Design review of a nanobody against a Myroides T9SS type A sorting domain-containing protein

The site on this target, a T9SS type A sorting domain-containing protein from Myroides sp. WP-1, posed a mixed chemical problem. Its loops and short strands carried many acidic side chains interspersed with aromatic rings and methionines, so a binder had to cover nonpolar surface while leaving polar groups with water or a partner. The binder was a 121-residue nanobody. All structures and binding effects described here were computed, and none was measured.

Target sequence: MCLAYDLSGNYIGLKNCDAPLSSRSFAMDQFEADSDEEPTRELTLEEMKDFIKVYPNPTDGIFNVVFEEEIHGKIYKVEVFNPNGGLIRSKDLLPGESSTTFNISGYPVGIYILKFTLYTSDFININLIKK

Starting nanobody sequence: QVQLVESGGGLVQAGGSLRLSCAASGYTSNIAAYGWFRQAPGKEREGVAAMIVVDDSTLYADSVKGRFTISRDKGKNTVYLQMDSLKPEDTATYYCAAALTVGERIKFDHWGQGTQVTVSS

Backbone model:
């Protein structure tokens, strides 16, 4: 059995440990019919990529990933792959996170791939130059 | 322009089963979550079940746990609600819904037309 948390990180019970999920869990009171707001804007993957900012690029090893408002709530996790395709960093994003920071200072110079997995299961890649 | 069309509603005796289907079309690659909602006459619309696309995790209202199952066919952009051990209080119009984001709350802002389910005693 594993601890279960809502989108805000509050403990809400126990769950099976067999899910490939992030540490997040959802309760029924977290989904709602919302007819009072404009529908969420539909975006192509190319449009979504424009709303992900990675800086500095090139980097000495420390870099920021910032999600502009247009893509809030669409990104599930960020992974960093080395030039050989090996996974070196992985971070599951909380729904309220609009930015995160990575440190790869101890890794060799080269072109790294940031893979952004969406809640839709699609993904976006951004190249990061480590100097 | 996500579009959702429900089918499979009807009249069934208590204890019976129905399977609702929801066909999604348009920008379906933008769908982050599917949900089933229902509304009985004179009552507020309520959530029944939801599914998060990225990991197929599911949520259910307490009143339907163990009786209803949400599932989907990834190849056809179709979401199902299997309803077993139906009770008269399950009588409602059932709506398929989609959310394009997963924030602090899952905001369902794309809706189908609804399909009627009537459970006779």
């Amino acid at each position: 059995m594993c601890l279960a948390y809502d989108l805000s990180g509050n403990y809400i019970g126990l769950k099976n440990c067999d899910a490939p999920l992030s540490s997040r869990s959802f309760a029924m009171d977290q989904f709602e019919a919302d007819s009072d707001e404009e529908p969420t804007r539909e975006l192509t993957l190319e449009e979504m990529k424009d709303f992900i900012k990675v800086y500095p690029n090139p980097t000495d090893g420390i870099f920021n990933v910032v999600f502009e408002e247009e893509i809030h709530g669409k990104i599930y996790k960020v992974e960093v792959f080395n030039p050989n395709g090996g996974l070196i960093r992985s971070k599951d994003l909380l729904p309220g996170e609009s930015s995160t920071t990575f440190n790869i200072s101890g890794y060799p110079v080269g072109i790294y791939i940031l893979k952004f997995t969406l809640y839709t299961s699609d993904f976006i890649n951004i190249n990061l130059i480590k100097k | 322009q996500v579009q959702l069309v429900e089918s499979g509603g009807g009249l069934v005796q208590a204890g019976g089963s129905l399977r609702l289907s929801c066909a999604a079309s348009g920008y379906t690659s933008n769908i982050a979550a599917y949900g089933w909602f229902r509304q009985a006459p004179g009552k507020e619309r309520e959530g029944v079940a939801a599914m998060i696309v990225v990991d197929d995790s599911t949520l259910y209202a307490d009143s339907v746990k163990g009786r209803f199952t949400i599932s989907r066919d990834k190849g056809k952009n179709t979401v199902y609600l299997q309803m077993d051990s139906l009770k008269p209080e399950d009588t409602a119009t059932y709506y398929c819904a989609a959310a394009l984001t997963v924030g602090e709350r899952i905001k369902f802002d794309h809706w189908g037309q609804g399909t009627q389910v009537t459970v006779s005693s």

Residues are numbered sequentially along each chain, without an antibody numbering scheme. Each mutation was made in the working design, meaning the best one up to that point, and compared with it.

Following H110Q in CDR3, the complex with the target was predicted to be less stable. The histidine had only grazed target P39, T40 and E42, yet the glutamine variant could not be placed on the target with confidence. Such light contacts did not explain the loss, and H110 stayed.

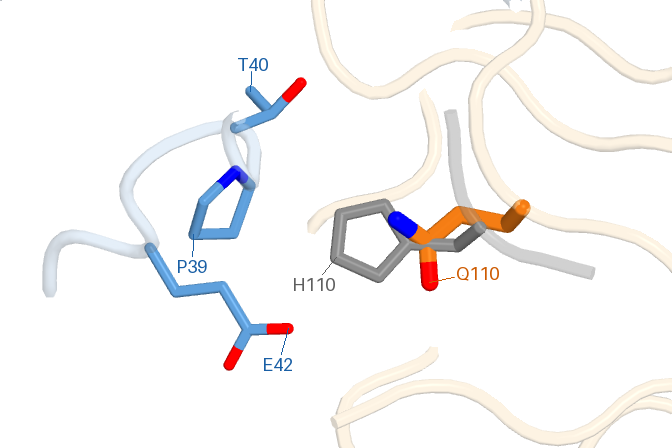
H110Q near target P39, T40 and E42, with the old side chain in gray, the new one in orange and target residues in blue. Only one of the repeated predictions is pictured each time, with dashes for its possible hydrogen bonds; the description keeps to bonds found in a majority of the models.

Taken on its own, I106Y in CDR3 appeared to strongly disfavor binding in the model. The isoleucine's backbone had hydrogen-bonded to the backbone of target Q30 and E32, much as neighboring strands pair. With tyrosine no reliable binding geometry emerged, perhaps because the larger ring could not fit while that pairing held. The mutation was discarded.

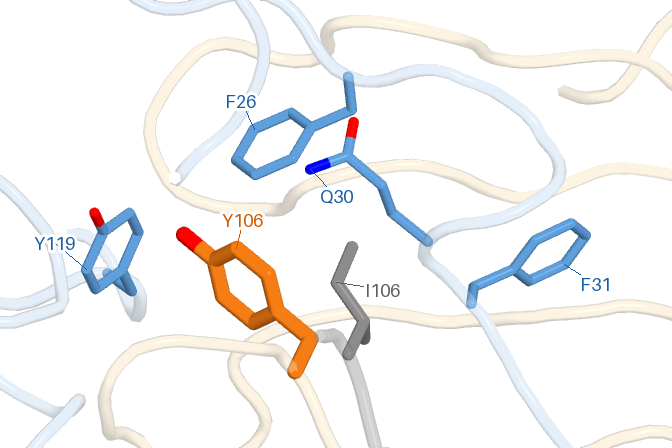
I106Y laid onto the earlier design's pose, with target F26, Q30, F31 and Y119.

The A50Y variant, in CDR2, was a keeper, predicted to bind the target better. Alanine had touched only target F31, whereas tyrosine lay against both F31 and M28. Nearby, binder I52 gained contact with target F31 as binder F37 lost it, binder L59 reached target M28, and the backbone of binder G103 hydrogen-bonded to target R24. The ring probably filled spare room over a hydrophobic patch. A50Y entered the working design.

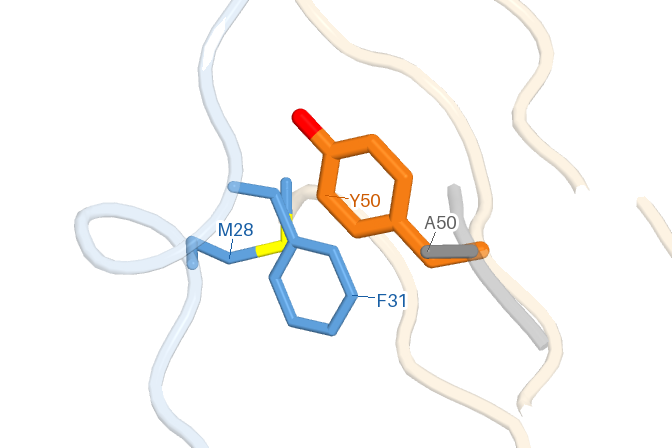
A50Y with target M28 and F31.

The predicted affinity with T101G in CDR3 trailed that of the working design by a wide margin. Threonine had rested against target G73 and K74, while glycine scarcely reached G73. Binder G103 also lost its bond to target R24, and binder D109 came close to the like charge of target D34. Removing the side chain likely cost both packing and loop rigidity, so T101 remained.

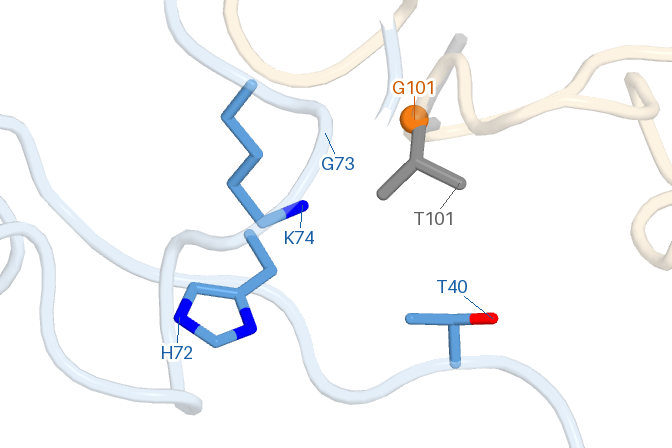
T101G with target T40, H72, G73 and K74.

Following L100W in CDR3, the modelled complex was much less stable. Leucine had sat against target T40 and E42, and the tryptophan design had no dependable bound arrangement. An indole may simply have been too large to lie along this target loop. Leucine was retained.

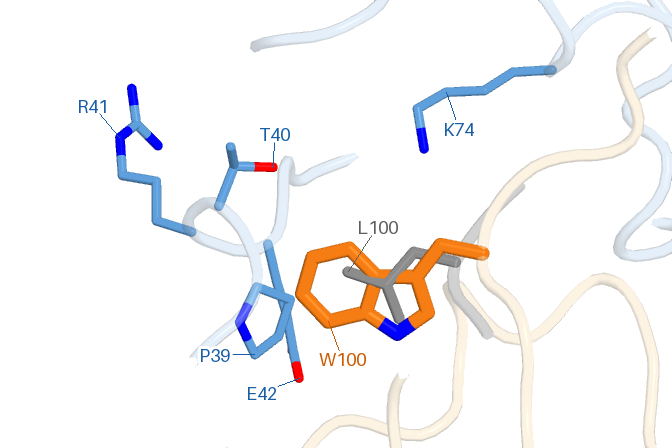
L100W with target P39, T40, R41, E42 and K74.

By itself, I106F in CDR3 was predicted to disfavor binding. Phenylalanine preserved the backbone pairing and the contacts with target F26 and F31, but exchanged packing on target Q30 for Y119. A few contacts formed elsewhere, while binder V2 and N30 lost their hold on the target's E42 and L43 segment. Since both aromatic replacements fared worse, a ring here may have shifted how the binder sat. I106 stayed.

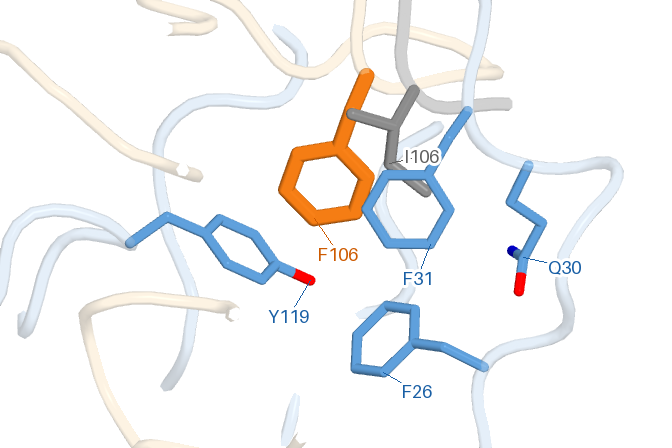
I106F with target F26, Q30, F31 and Y119.

The Y27F variant, in CDR1, was dropped, with far worse predicted binding. Tyrosine had lain against target E42, and without its hydroxyl the binder's placement became uncertain. A polar ring tip may suit this acidic neighbor, but the tyrosine had shown no hydrogen bond to the target, so the contacts left the size of the loss unexplained.

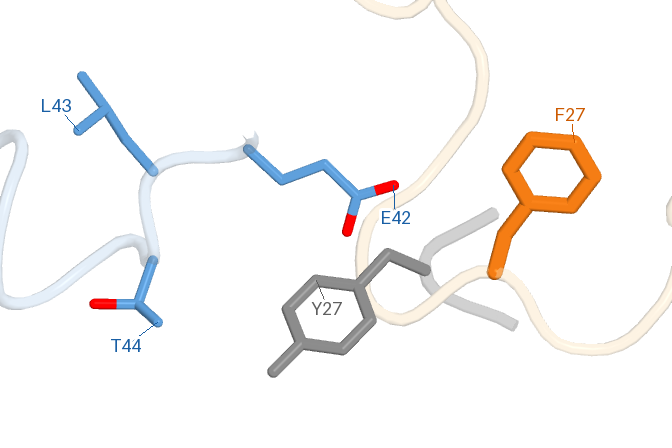
Y27F with target E42, L43 and T44.

The affinity computed for V54K in CDR2 fell short of the working design's. Lysine kept valine's packing against target Y76 and Y119 and its backbone bond with Y119, but lost the backbone bond to target S121. Binder G103 let go of target R24, and binder D109 approached the acidic target D34. A compact nonpolar side chain seemed to suit the two tyrosines better than a long charged one, and valine was kept.

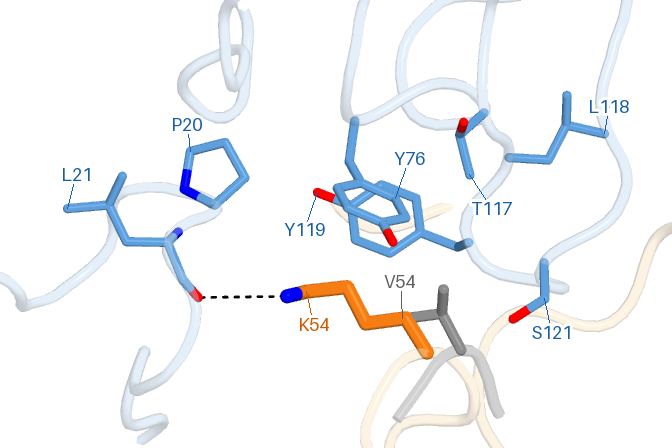
V54K with target residues including Y76, Y119 and S121.

Following V102F in CDR3, the complex was expected to be far less stable. Like valine, phenylalanine contacted target F26 and Y119 and paired with the backbone of target G73. However, the backbone bonds from binder positions 102 and 103 to target R24 disappeared, as did the one from binder E104 to target Q30. Making room for the ring probably displaced this part of the loop, and the mutation was set aside.

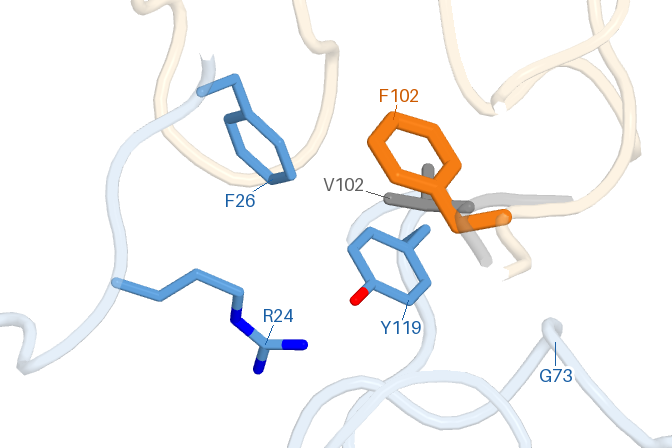
V102F with target R24, F26, G73 and Y119.

Considered alone, K107E in CDR3 weighed heavily against predicted binding. Lysine had leaned on target D34, and the glutamate design gave no trustworthy complex. The charge reversal would put a carboxylate near target E32 and D34, making repulsion the likely cause. K107 remained.

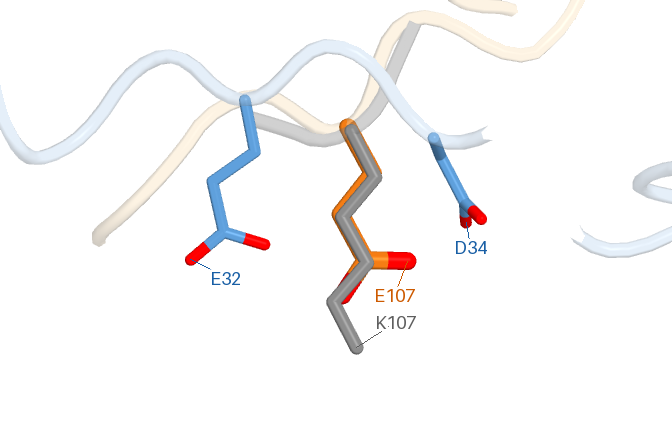
K107E laid onto the earlier design's pose, with target E32 and D34.

The N30D variant, in CDR1, was one to drop, modelled as binding much worse. Asparagine had contacted target E42 and hydrogen-bonded to the backbone of target L43, whereas the aspartate design could not be positioned reliably. Aspartate has nearly the same shape but lacks the amide's hydrogen-bond donor and would bring negative charge beside a glutamate. Either could have accounted for the result.

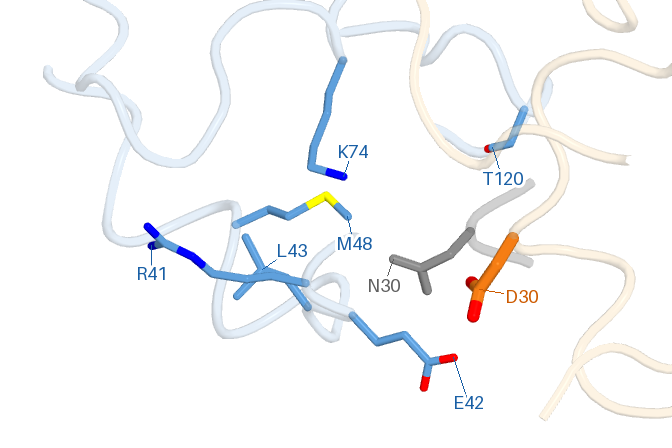
N30D with target residues including R41, E42 and L43.

The predicted affinity conferred by G103P in CDR3 exceeded that of the working design. Proline kept glycine's backbone bond to target R24, and the only new contact was between binder framework residue F37 and target E32. The contacts thus explained little. Proline restricts backbone rotation, so it plausibly held the loop nearer its bound shape. G103P was carried forward with A50Y.

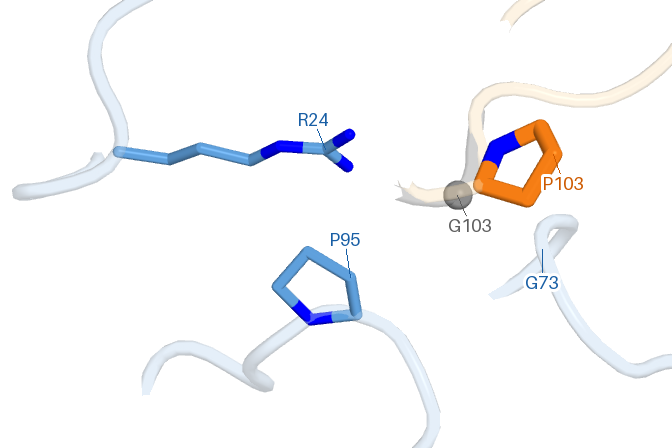
G103P with target R24, G73 and P95.

Following D55N in CDR2, the computed complex was more stable. Aspartate had only brushed target L21 and Y76, while asparagine formed a hydrogen bond to Y76, with no changes elsewhere. A neutral amide was probably easier to accommodate beside these residues, and it removed a negative charge facing an acidic target. D55N joined the working design.

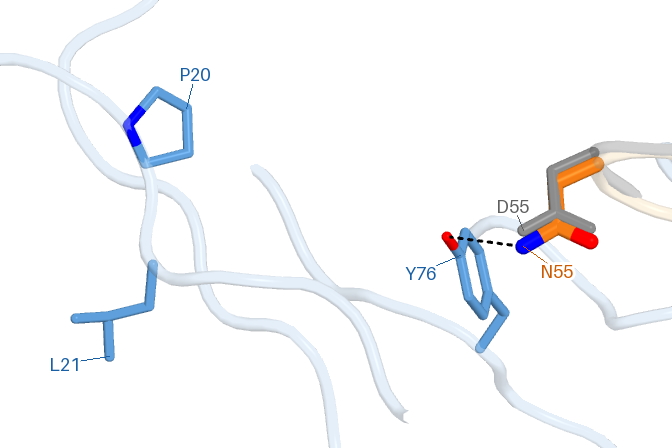
D55N with target P20, L21 and Y76.

Taken on its own, V53P in CDR2 was predicted to sharply disfavor binding. Valine's packing against target T120 gave way to a backbone bond to target S121, and binder I52 lost contact with target Y119. New backbone bonds from binder S29 and L100 to target T120 and K74, respectively, did not compensate. Proline may have bent CDR2 away from its best packing, and V53 stayed.

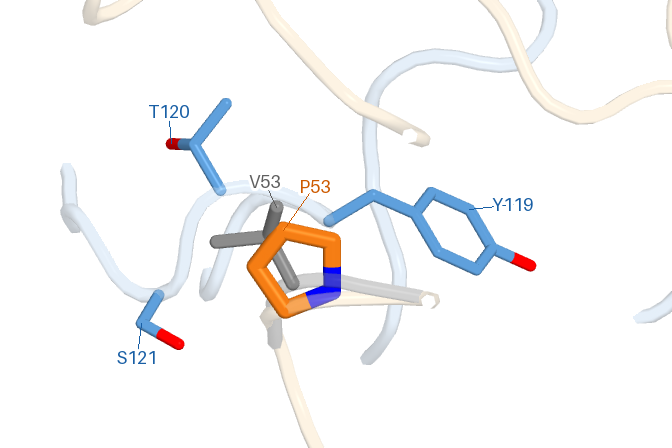
V53P with target Y119, T120 and S121.

The P103F variant, in CDR3, was dropped because it was expected to bind far worse. Phenylalanine kept the backbone bond to target R24 and added packing on target H72 and G73, but binder V102 lost its own bond to that arginine and binder I52 came off target Y119. Proline had now outperformed both glycine and a large ring, suggesting that backbone shape mattered more here than added surface.

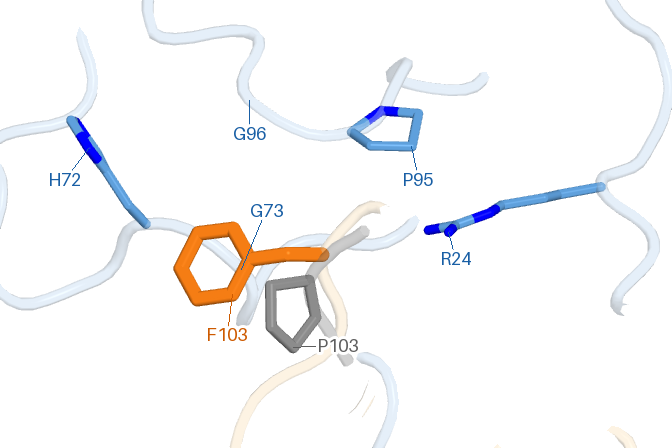
P103F with target R24, H72, G73, P95 and G96.

The best design overall was A50Y+D55N+G103P. It was predicted to bind far better than the starting nanobody, with moderate confidence in the modelled interface.

Final nanobody sequence: QVQLVESGGGLVQAGGSLRLSCAASGYTSNIAAYGWFRQAPGKEREGVAYMIVVNDSTLYADSVKGRFTISRDKGKNTVYLQMDSLKPEDTATYYCAAALTVPERIKFDHWGQGTQVTVSS

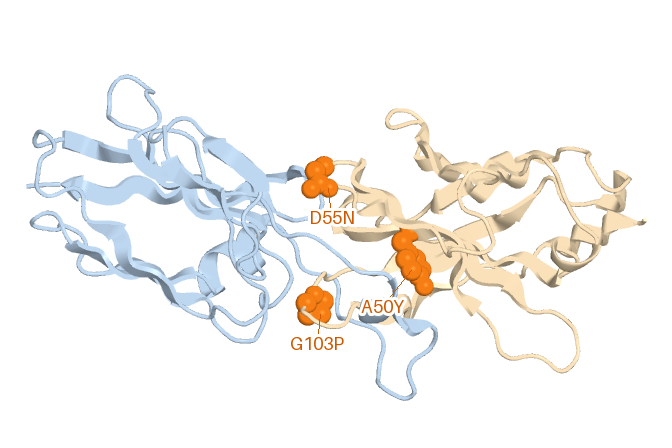
The whole final complex, with the target in pale blue, the binder in pale orange and the side chains changed by A50Y+D55N+G103P as orange spheres.

The predictions favored a binder whose CDR3 paired backbone to backbone with the target, through binder I106 and F108 along target Q30, E32 and D34, and through binder V102 at target G73. That loop did best with aliphatic side chains at 100, 102 and 106, threonine at 101, proline at 103, lysine at 107 and histidine at 110. In CDR2, they favored tyrosine at 50 over target M28 and F31, valines at 53 and 54 against target T120 and Y119, and a neutral amide at 55 beside target Y76. In CDR1, they favored keeping the hydroxyl of Y27 and the amide of N30 near target E42. The changes to avoid in the binder were aromatic rings at 100, 102, 103 and 106, new negative charge at 30 or 107, glycine at 101, proline at 53 and lysine at 54. Among the substitutions tried, a new aromatic ring improved predicted binding only where it replaced a small residue facing the target's hydrophobic patch.